# Mutational analysis of an antibody Fv designed against a Micromonospora acyl carrier protein

The target was an acyl carrier protein from Micromonospora, a small protein of the kind that tethers growing acyl chains during biosynthesis. The site was a mostly helical surface combining hydrophobic and charged residues.

Target sequence: MDFENTKSVVMDIAKGLDIDVTKITESGDRFDDLDVDSLTVMDLISRVEVAFGIELPDSALNSIESVSGLVDYVAEATA

Starting Fv: VH: QVQLQQSGAELMKPGASVKISCKATGYTSTSPFYAWVKQRPGHGLEWIGEIYTKTGYANYNEKFKGKATFTADTSSNTAYMQLSSLTSEDSAVYYCARLELGKKMKIYWGQGTTLTVSS VL: DIQMTQTTSSLSASLGDRVTISCRASQDIYNLLNWYQQKPDGTVKLLIYYANNLYSGVPSRFSGSGSGTDYSLTISNLEQEDIATYFCQQFRKLPLTFGGGTKLEIK

Structure prediction before any mutation:
């Protein structure tokens, strides 16, 4: 799946979890900066795993701190 | 109010295939997740897997890879599960569940479909 | 895989009682846990989501608690309609897994 489609799907899922995607800028897409708690981040990651048919390893889960980081990982994993 | 209607009970012979449907009405989301769950007496509930209808991608419990195949028809708001190469171990009640995303979780269950596989 | 354990497979209680059903995960699930009710006719409904949030339309006598690996469902003022089997389910990690269920009977 290409990068633009991957980003679109991740953003749709994030929006469905009430993450305010309108606040995302180049410097503002960290989960902490979006006021997204750890419960919602883990839910987002789990939904993304199902939506793309992938399983993120625990090491990736610990290192993904932003929406763009999640998109990048998913795009690479589904390339 | 969202409601899920599953197809009716099935009586099948070993080696056959069956396709169970799960039709949603009254929904407010166009990109839901559909889960499939197996229940046998003495075995509890087993998650077979889940499909995200916007991508068409599915994630299967390893125990059911090669047994179950998920599809969805977004135009009819219907999810399907096909079970292949049926054996007596496939006799169970099968549920679909539809998850609609939101801060308040919304999960709806179908009524169940009883599958009996006997020679 | 994350194993979900409900050590009590069946409970017997009286109308008006307060009962607590336990669920333990084999690793931290970060409150990504739901409780479901399955009535004797097979009908399944969500009761509690994210470990402690009451689902819309569920009576307030139901509550959820816990964190980490240890979770509980509490039913206060037990009523006849609460005869059912109760399942926890984690959704932290695929494959999603259920507890073995706790069947509640009224004596």
């Amino acid at each position: 799946m290409d990068f633009e489609n991957t980003k679109s799907v991740v953003m749709d899922i994030a929006k469905g979890l009430d993450i305010d995607v309108t606040k995302i800028t180049e410097s503002g897409d960290r989960f902490d900066d979006l006021d997204v708690d750890s419960l919602t981040v883990m839910d987002l990651i789990s939904r993304v795993e199902v939506a793309f048919g992938i399983e993120l390893p625990d090491s990736a889960l610990n290192s993904i701190e932003s929406v763009s980081g999640l998109v990048d990982y998913v795009a690479e994993a589904t390339a | 109010q969202v409601q899920l209607q599953q197809s009716g009970a099935e009586l099948m012979k070993p080696g056959a295939s069956v396709k169970i449907s799960c039709k949603a009405t009254g929904y407010t989301s166009t990109s839901p997740f559909y889960a499939w769950v197996k229940q046998r007496p003495g075995h509890g509930l087993e998650w077979i897997g889940e499909i995200y209808t916007k991508t068409g991608y599915a994630n299967y419990n390893e125990k059911f890879k090669g047994k179950a195949t998920f599809t969805a028809d977004t135009s009819s708001n219907t999810a399907y599960m096909q079970l292949s190469s049926l054996t007596s171990e496939d006799s169970a009640v099968y549920y679909c569940a539809r998850l609609e995303l939101g801060k308040k979780m919304k999960i709806y269950w179908g009524q169940g479909t009883t599958l009996t596989v006997s020679s | 895989d994350i194993q979900m354990t409900q050590t009590t497979s069946s409970l017997s209680a009286s109308l008006g009682d307060r009962v607590t059903i336990s669920c333990r995960a084999s690793q931290d699930i970060y409150n990504l846990l739901n409780w479901y009710q399955q009535k004797p006719d097979g009908t399944v409904k969500l009761l509690i989501y994210y470990a402690n949030n009451l689902y819309s339309g569920v009576p307030s006598r139901f509550s959820g608690s816990g964190s980490g690996t240890d979770y509980s469902l509490t039913i206060s003022n037990l009523e006849q309609e609460d005869i059912a089997t109760y399942f926890c389910q984690q959704f932290r990690k695929l494959p999603l897994t259920f507890g073995g269920g706790t069947k509640l009977e009224i004596k």

Residues are numbered sequentially along each chain, without an antibody numbering scheme. Nothing was measured in the laboratory; all structures and outcomes were computed predictions.

Initially, heavy CDR-H1 and CDR-H2 covered target V9, I13, V50, A51 and F52, while CDR-H3 reached G16 and D18. The light chain lay against target L39, M42, D43 and S46. Each mutant was compared with the parent sequence, meaning the best design up to that point.

## 1. Heavy K104Y

Heavy K104, in CDR-H3, had no steady contact with the target. The prediction marked K104Y as a probably neutral change, and it was not carried forward. The tyrosine made no steady contact either, which likely explains why exchanging a charge for a ring mattered so little.

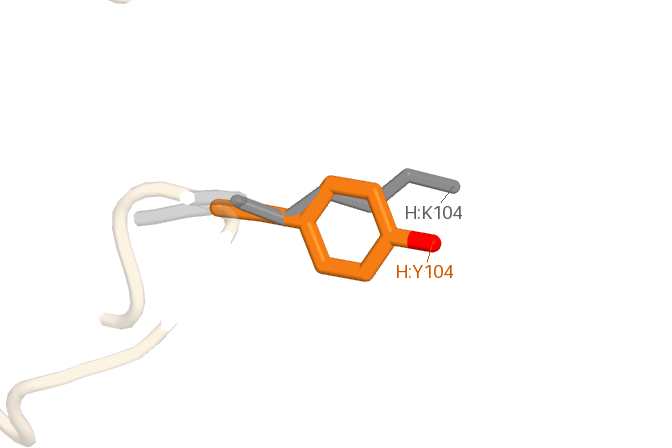
Heavy K104Y, with the old side chain gray and the new one orange; target residues, blue in other close-ups, are too distant to appear. Each close-up shows one of several predicted models, with close polar atoms joined by dashes; the text counts only contacts that most of the models share.

## 2. Heavy Y52S

Heavy Y52, in CDR-H2, rested against target V9, I13 and A51. The predicted consequence of Y52S was weakened binding, and the parent sequence stayed. No reliable pose emerged. Serine was probably too small and polar to cover this hydrophobic patch.

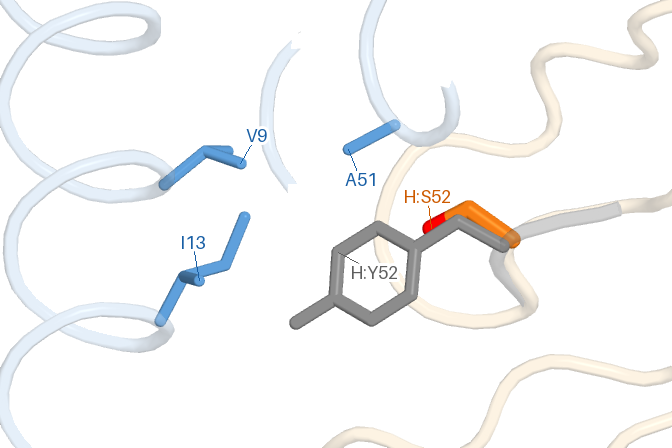
Heavy Y52S overlaid on the parent pose, with target V9, I13 and A51.

## 3. Heavy M105F / light L32G

Heavy M105 only grazed target R47, whereas light L32, in CDR-L1, packed against M42 and D43. In this mutant, modelled binding was far weaker than in the parent sequence, and the pair was discarded. The pose was uncertain. Glycine may have left a gap over M42, although the phenylalanine could also have contributed.

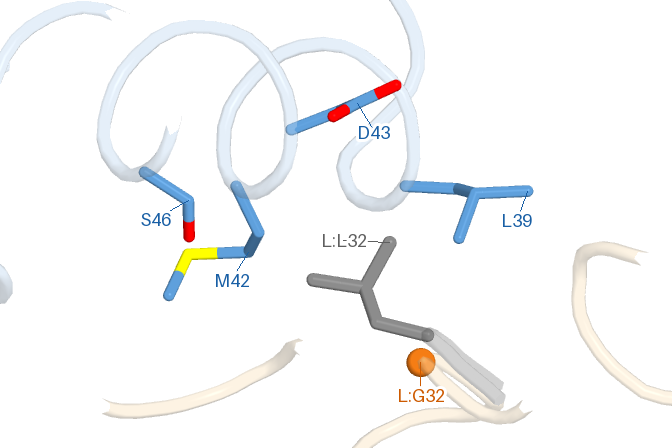
Light L32G overlaid on the parent pose, with target L39, M42, D43 and S46.

## 4. Heavy G102L / light L32G

Heavy G102 formed a backbone-to-backbone hydrogen bond with target G16, and light L32 covered M42 and D43. In the prediction, the pair seemed to hurt binding severely, and it was dropped. No dependable pose was found. Leucine may have crowded the close backbone approach, but L32G, shared with the previous mutant, could also account for the loss.

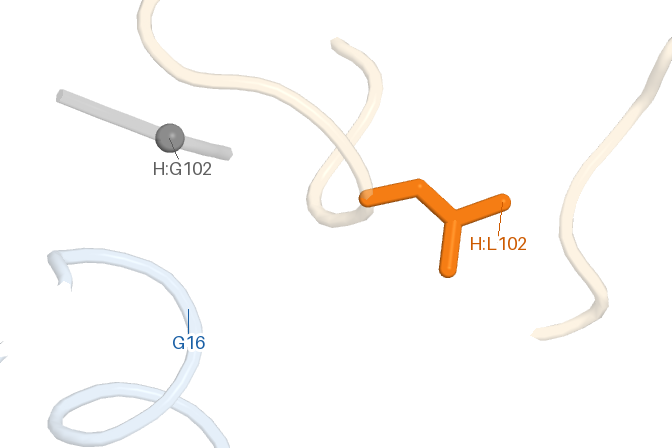
Heavy G102L overlaid on the parent pose, with target G16.

## 5. Heavy Y57E / light Y30A

Heavy Y57 lay against target M1, A51 and F52, while light Y30 brushed L39. This mutant was predicted to be a poorer binder and was not kept. Its placement was unresolved. A carboxylate would plausibly suit that nonpolar patch badly, though the two mutations were not separated.

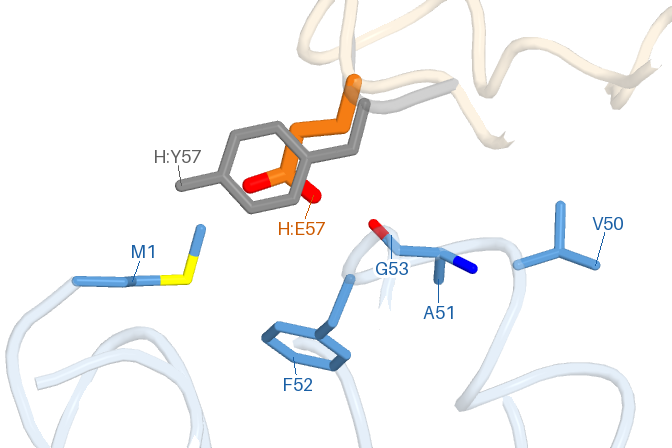
Heavy Y57E overlaid on the parent pose, with target M1, A51 and F52.

## 6. Heavy L99I / light Y50F

Heavy L99 had marginal contact with target R47; light Y50, in CDR-L2, packed against L39 and D43 and hydrogen-bonded to D43. Together the mutations weakened predicted binding, so neither was adopted. No pose could be trusted. Phenylalanine lacks the hydroxyl that presumably bonded to D43, but the branched isoleucine may also have fitted poorly.

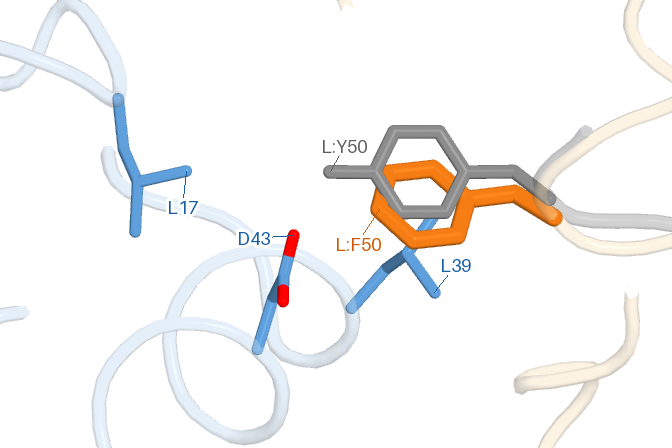
Light Y50F overlaid on the parent pose, with target L17, L39 and D43.

## 7. Heavy K54H

Heavy K54, in CDR-H2, formed a salt bridge with target D12. In the K54H mutant, computed binding was weaker than in the parent sequence, which was retained. The complex was not modelled with confidence. Histidine, shorter and mostly uncharged at neutral pH, probably could not sustain the bridge.

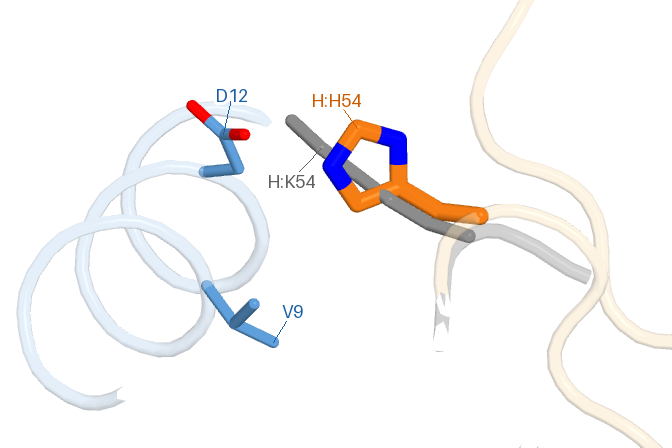
Heavy K54H overlaid on the parent pose, with target V9 and D12.

## 8. Heavy Y52W / light Y50F

Heavy Y52 covered target V9, I13 and A51, and light Y50 hydrogen-bonded to D43. The pair appeared to damage predicted binding badly and was rejected. No reliable pose resulted. Tryptophan may have been too bulky for its patch, compounding the loss of the light-chain hydroxyl.

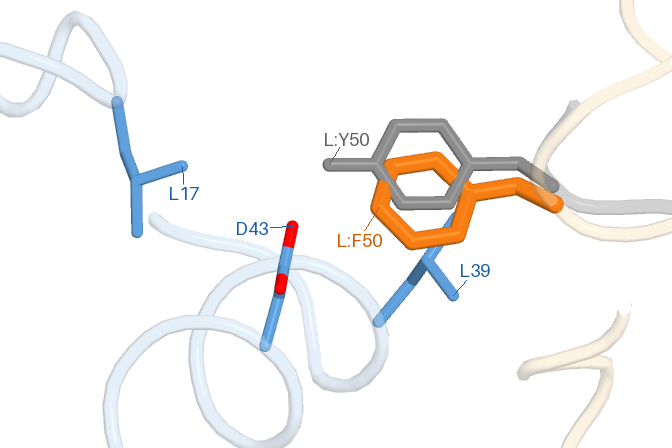
Light Y50F overlaid on the parent pose, beside target L17, L39 and D43.

## 9. Heavy T55S / heavy K103G

Heavy T55 touched target M1 and V9, while heavy K103 lay against D18 and hydrogen-bonded to it through the backbone. The prediction indicated a much worse binder, and the pair was set aside. The pose remained undefined. Serine removed a methyl group and glycine may have loosened CDR-H3; either could have been responsible.

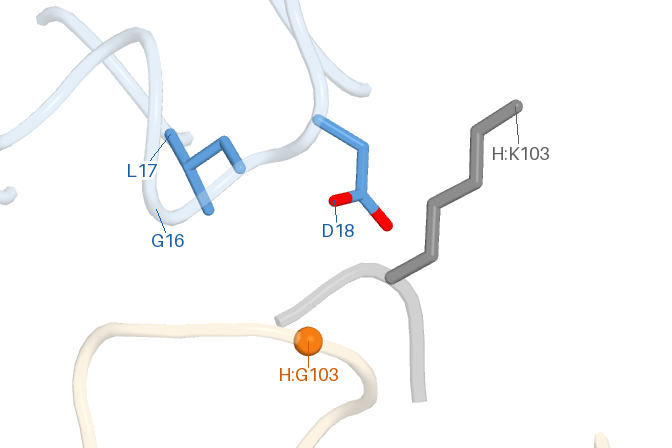
Heavy K103G overlaid on the parent pose, with target G16, L17 and D18.

## 10. Heavy K54R / heavy Y57I

Heavy K54 paired with target D12, and heavy Y57 packed against M1, A51 and F52. The predicted consequence was strengthened binding, and this mutant became the parent sequence.

Heavy R54 kept the D12 salt bridge, packed against V9, and hydrogen-bonded to the side chain and backbone of S8. Heavy I57 only skimmed A51 and F52. Elsewhere, heavy N59 gained a hydrogen bond to the V50 backbone and heavy L101 reached L17, while light L94 lost contact with E49. Arginine's broad guanidinium group can serve several acceptors at once, a plausible source of the gain, although neither mutation was tested alone.

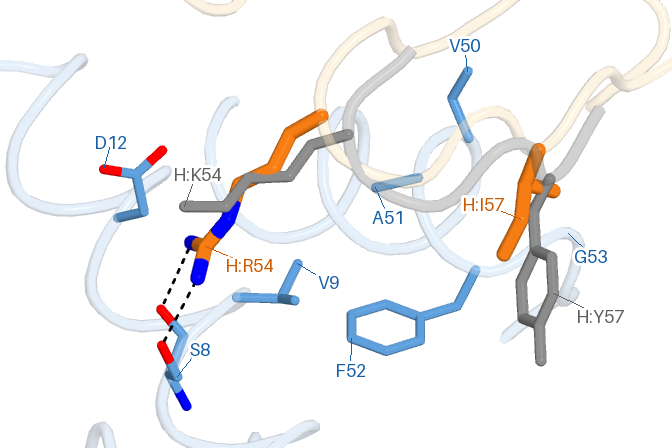
Heavy K54R/Y57I, with target S8, V9, D12, A51 and F52.

## 11. Heavy T55I / heavy N59D

Heavy T55 packed against target V9, and heavy N59 hydrogen-bonded to the V50 backbone. In this mutant, predicted binding was far weaker than in the parent sequence, and both mutations were dropped. No credible pose was obtained. Aspartate cannot donate a hydrogen bond to a backbone carbonyl and may have been repelled by target E49; the larger isoleucine might also have interfered.

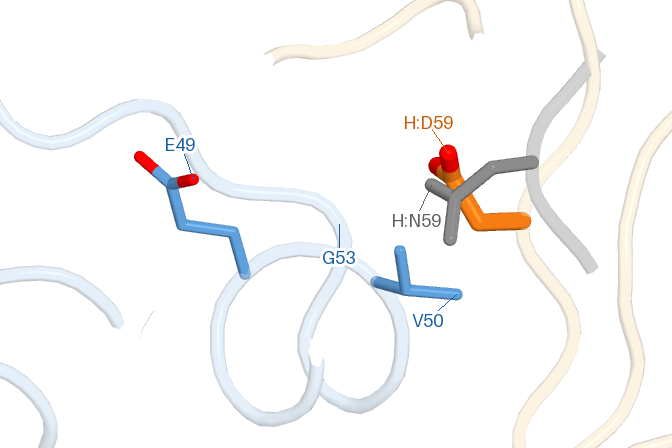
Heavy N59D, with target E49, V50 and G53.

## 12. Light L94K

Light L94, in CDR-L3, rested on target V50. L94K seemed to hurt modelled binding and was not adopted. The lysine hydrogen-bonded to the I54 backbone but no longer packed against V50. Contacts from heavy L101 to L17, light F91 to S46 and light K93 to E55 also disappeared. In this background, the new bond apparently did not repay those losses.

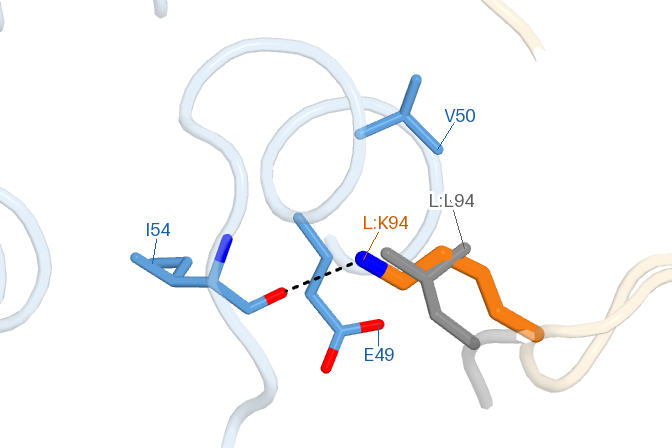
Light L94K, with target E49, V50 and I54.

## 13. Light L96F

Light L96, in CDR-L3, made no steady target contact. L96F was predicted to be a much better binder and became the parent sequence.

The phenylalanine packed against target V50, and light L32 gained contact with L39. Light R92 lost a salt bridge with E49, and light K93 no longer touched E55. The larger ring probably filled space beside V50 that leucine had left open, with the added hydrophobic burial outweighing those losses.

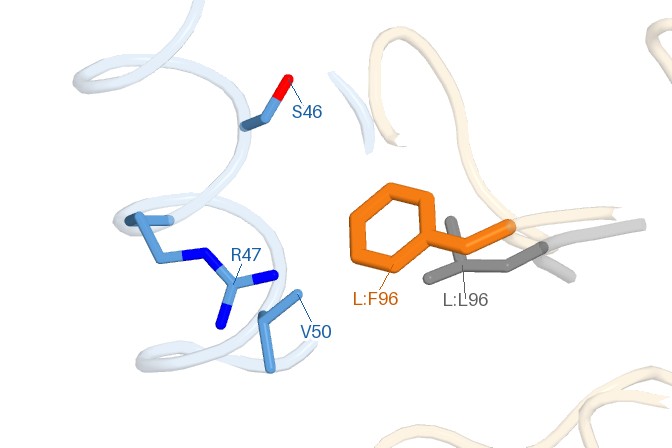
Light L96F, with target S46, R47 and V50.

## 14. Light F91G / light L94K

Light F91 packed against target D43 and hydrogen-bonded through its backbone to S46; light L94 by now touched E49 and V50. The combination strengthened predicted binding and was carried forward as the parent sequence.

Light G91 kept the backbone bond, and light R92 added a hydrogen bond to S46. Light K94 bonded to the backbones of E49 and I54 while still packing against E49 and V50, unlike in mutant 12. Removing the ring at 91, or the presence of F96, may have let the loop seat the lysine better.

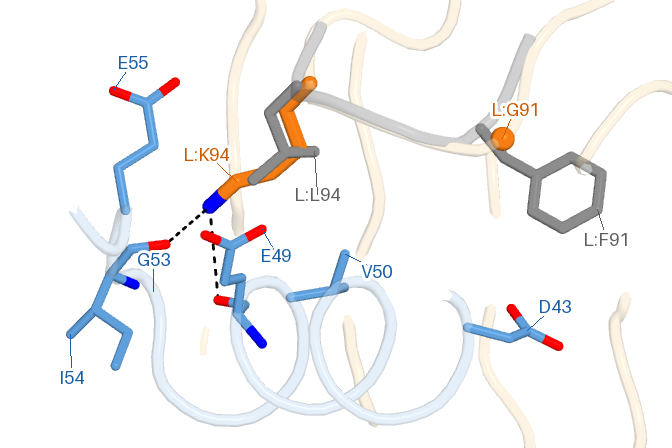
Light F91G/L94K, with target D43, E49, V50 and I54.

## 15. Heavy S31G / light G91Y

Heavy S31 grazed target D12, and light G91 made a backbone hydrogen bond to S46. In this mutant, computed binding was weaker than in the parent sequence, which stayed in place. Light Y91 preserved the bond and heavy F33 gained contact with A51, but heavy G31 had no steady contact and light R92 lost its added bond to S46. Restoring a ring at 91 may have displaced the loop, though S31G could have contributed.

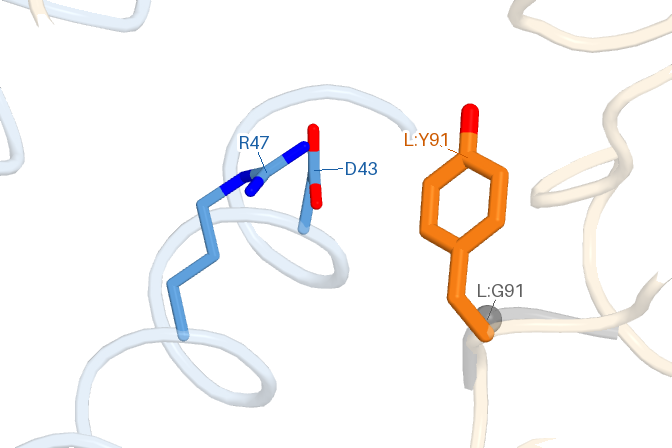
Light G91Y, with target D43 and R47.

## 16. Heavy E50D / heavy Y52V

Heavy E50 formed a salt bridge with target R47 and packed against V50; heavy Y52 covered I13 and A51. The pair appeared to reduce predicted binding sharply and was discarded. The Fv adopted a different pose, in which heavy D50 still bridged to R47 and heavy V52 packed against R47 as well. The shorter side chains probably could not hold the original hydrophobic contacts.

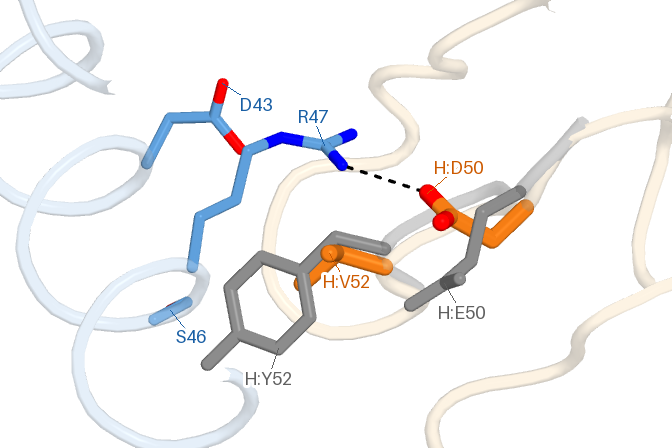
Heavy E50D/Y52V, with the parent overlaid on the mutant's pose beside target D43, S46 and R47.

## 17. Heavy L99G / heavy L101R

Heavy L99 packed against target R47, and heavy L101 against I13 and G16. The prediction indicated a probably neutral change, and the parent sequence was retained. The pose differed, however: heavy G99 had no steady contact, while heavy R101 formed a salt bridge with E49 and hydrogen-bonded to the L56 backbone. The tie therefore likely reflected an alternative binding mode and did not show that the leucines were dispensable in the original one.

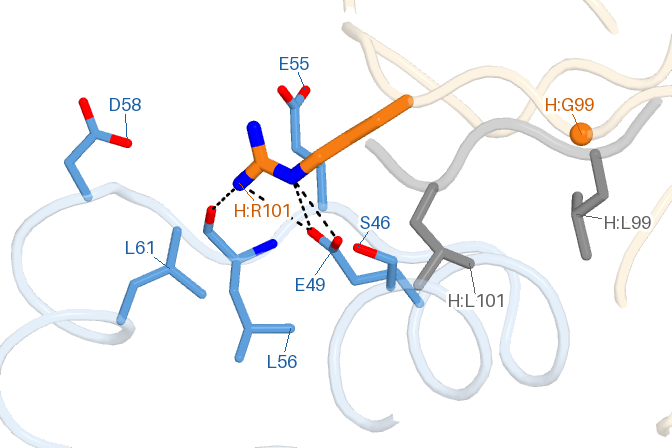
Heavy L99G/L101R, with the parent overlaid on the mutant's pose beside target S46, E49 and L56.

## Final design and target preferences

Mutant 14 was the best overall, carrying heavy K54R/Y57I and light F91G/L94K/L96F. Its interface was modelled with confidence, and its predicted binding far exceeded that of the starting Fv.

Final Fv: VH: QVQLQQSGAELMKPGASVKISCKATGYTSTSPFYAWVKQRPGHGLEWIGEIYTRTGIANYNEKFKGKATFTADTSSNTAYMQLSSLTSEDSAVYYCARLELGKKMKIYWGQGTTLTVSS VL: DIQMTQTTSSLSASLGDRVTISCRASQDIYNLLNWYQQKPDGTVKLLIYYANNLYSGVPSRFSGSGSGTDYSLTISNLEQEDIATYFCQQGRKKPFTFGGGTKLEIK

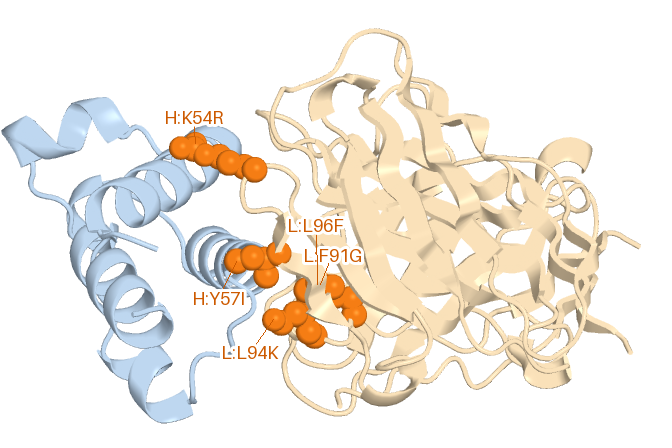
The final complex, with the target pale blue, the binder pale orange and the mutated side chains as orange spheres.

The predictions favored hydrophobic cover for target V50, notably from light F96 alongside heavy F33, and tyrosine at heavy 52 over I13 and A51. Around these they favored matched polar partners: a long cation at heavy 54 for D12, glutamate at heavy 50 for R47, a donor at heavy 59 for the V50 backbone, and tyrosine at light 50 for D43. Light L32 covered L39 and M42, while glycines at heavy 102 and light 91 made backbone bonds to G16 and S46. Lysine at light 94 was favored only alongside G91 and F96.

Single mutants argued against serine at heavy 52 and histidine at heavy 54. Less directly, paired mutants argued against acidic residues at heavy 57 or 59, stripping the side chain from light 32, removing the hydroxyl from light 50, and returning a ring to light 91.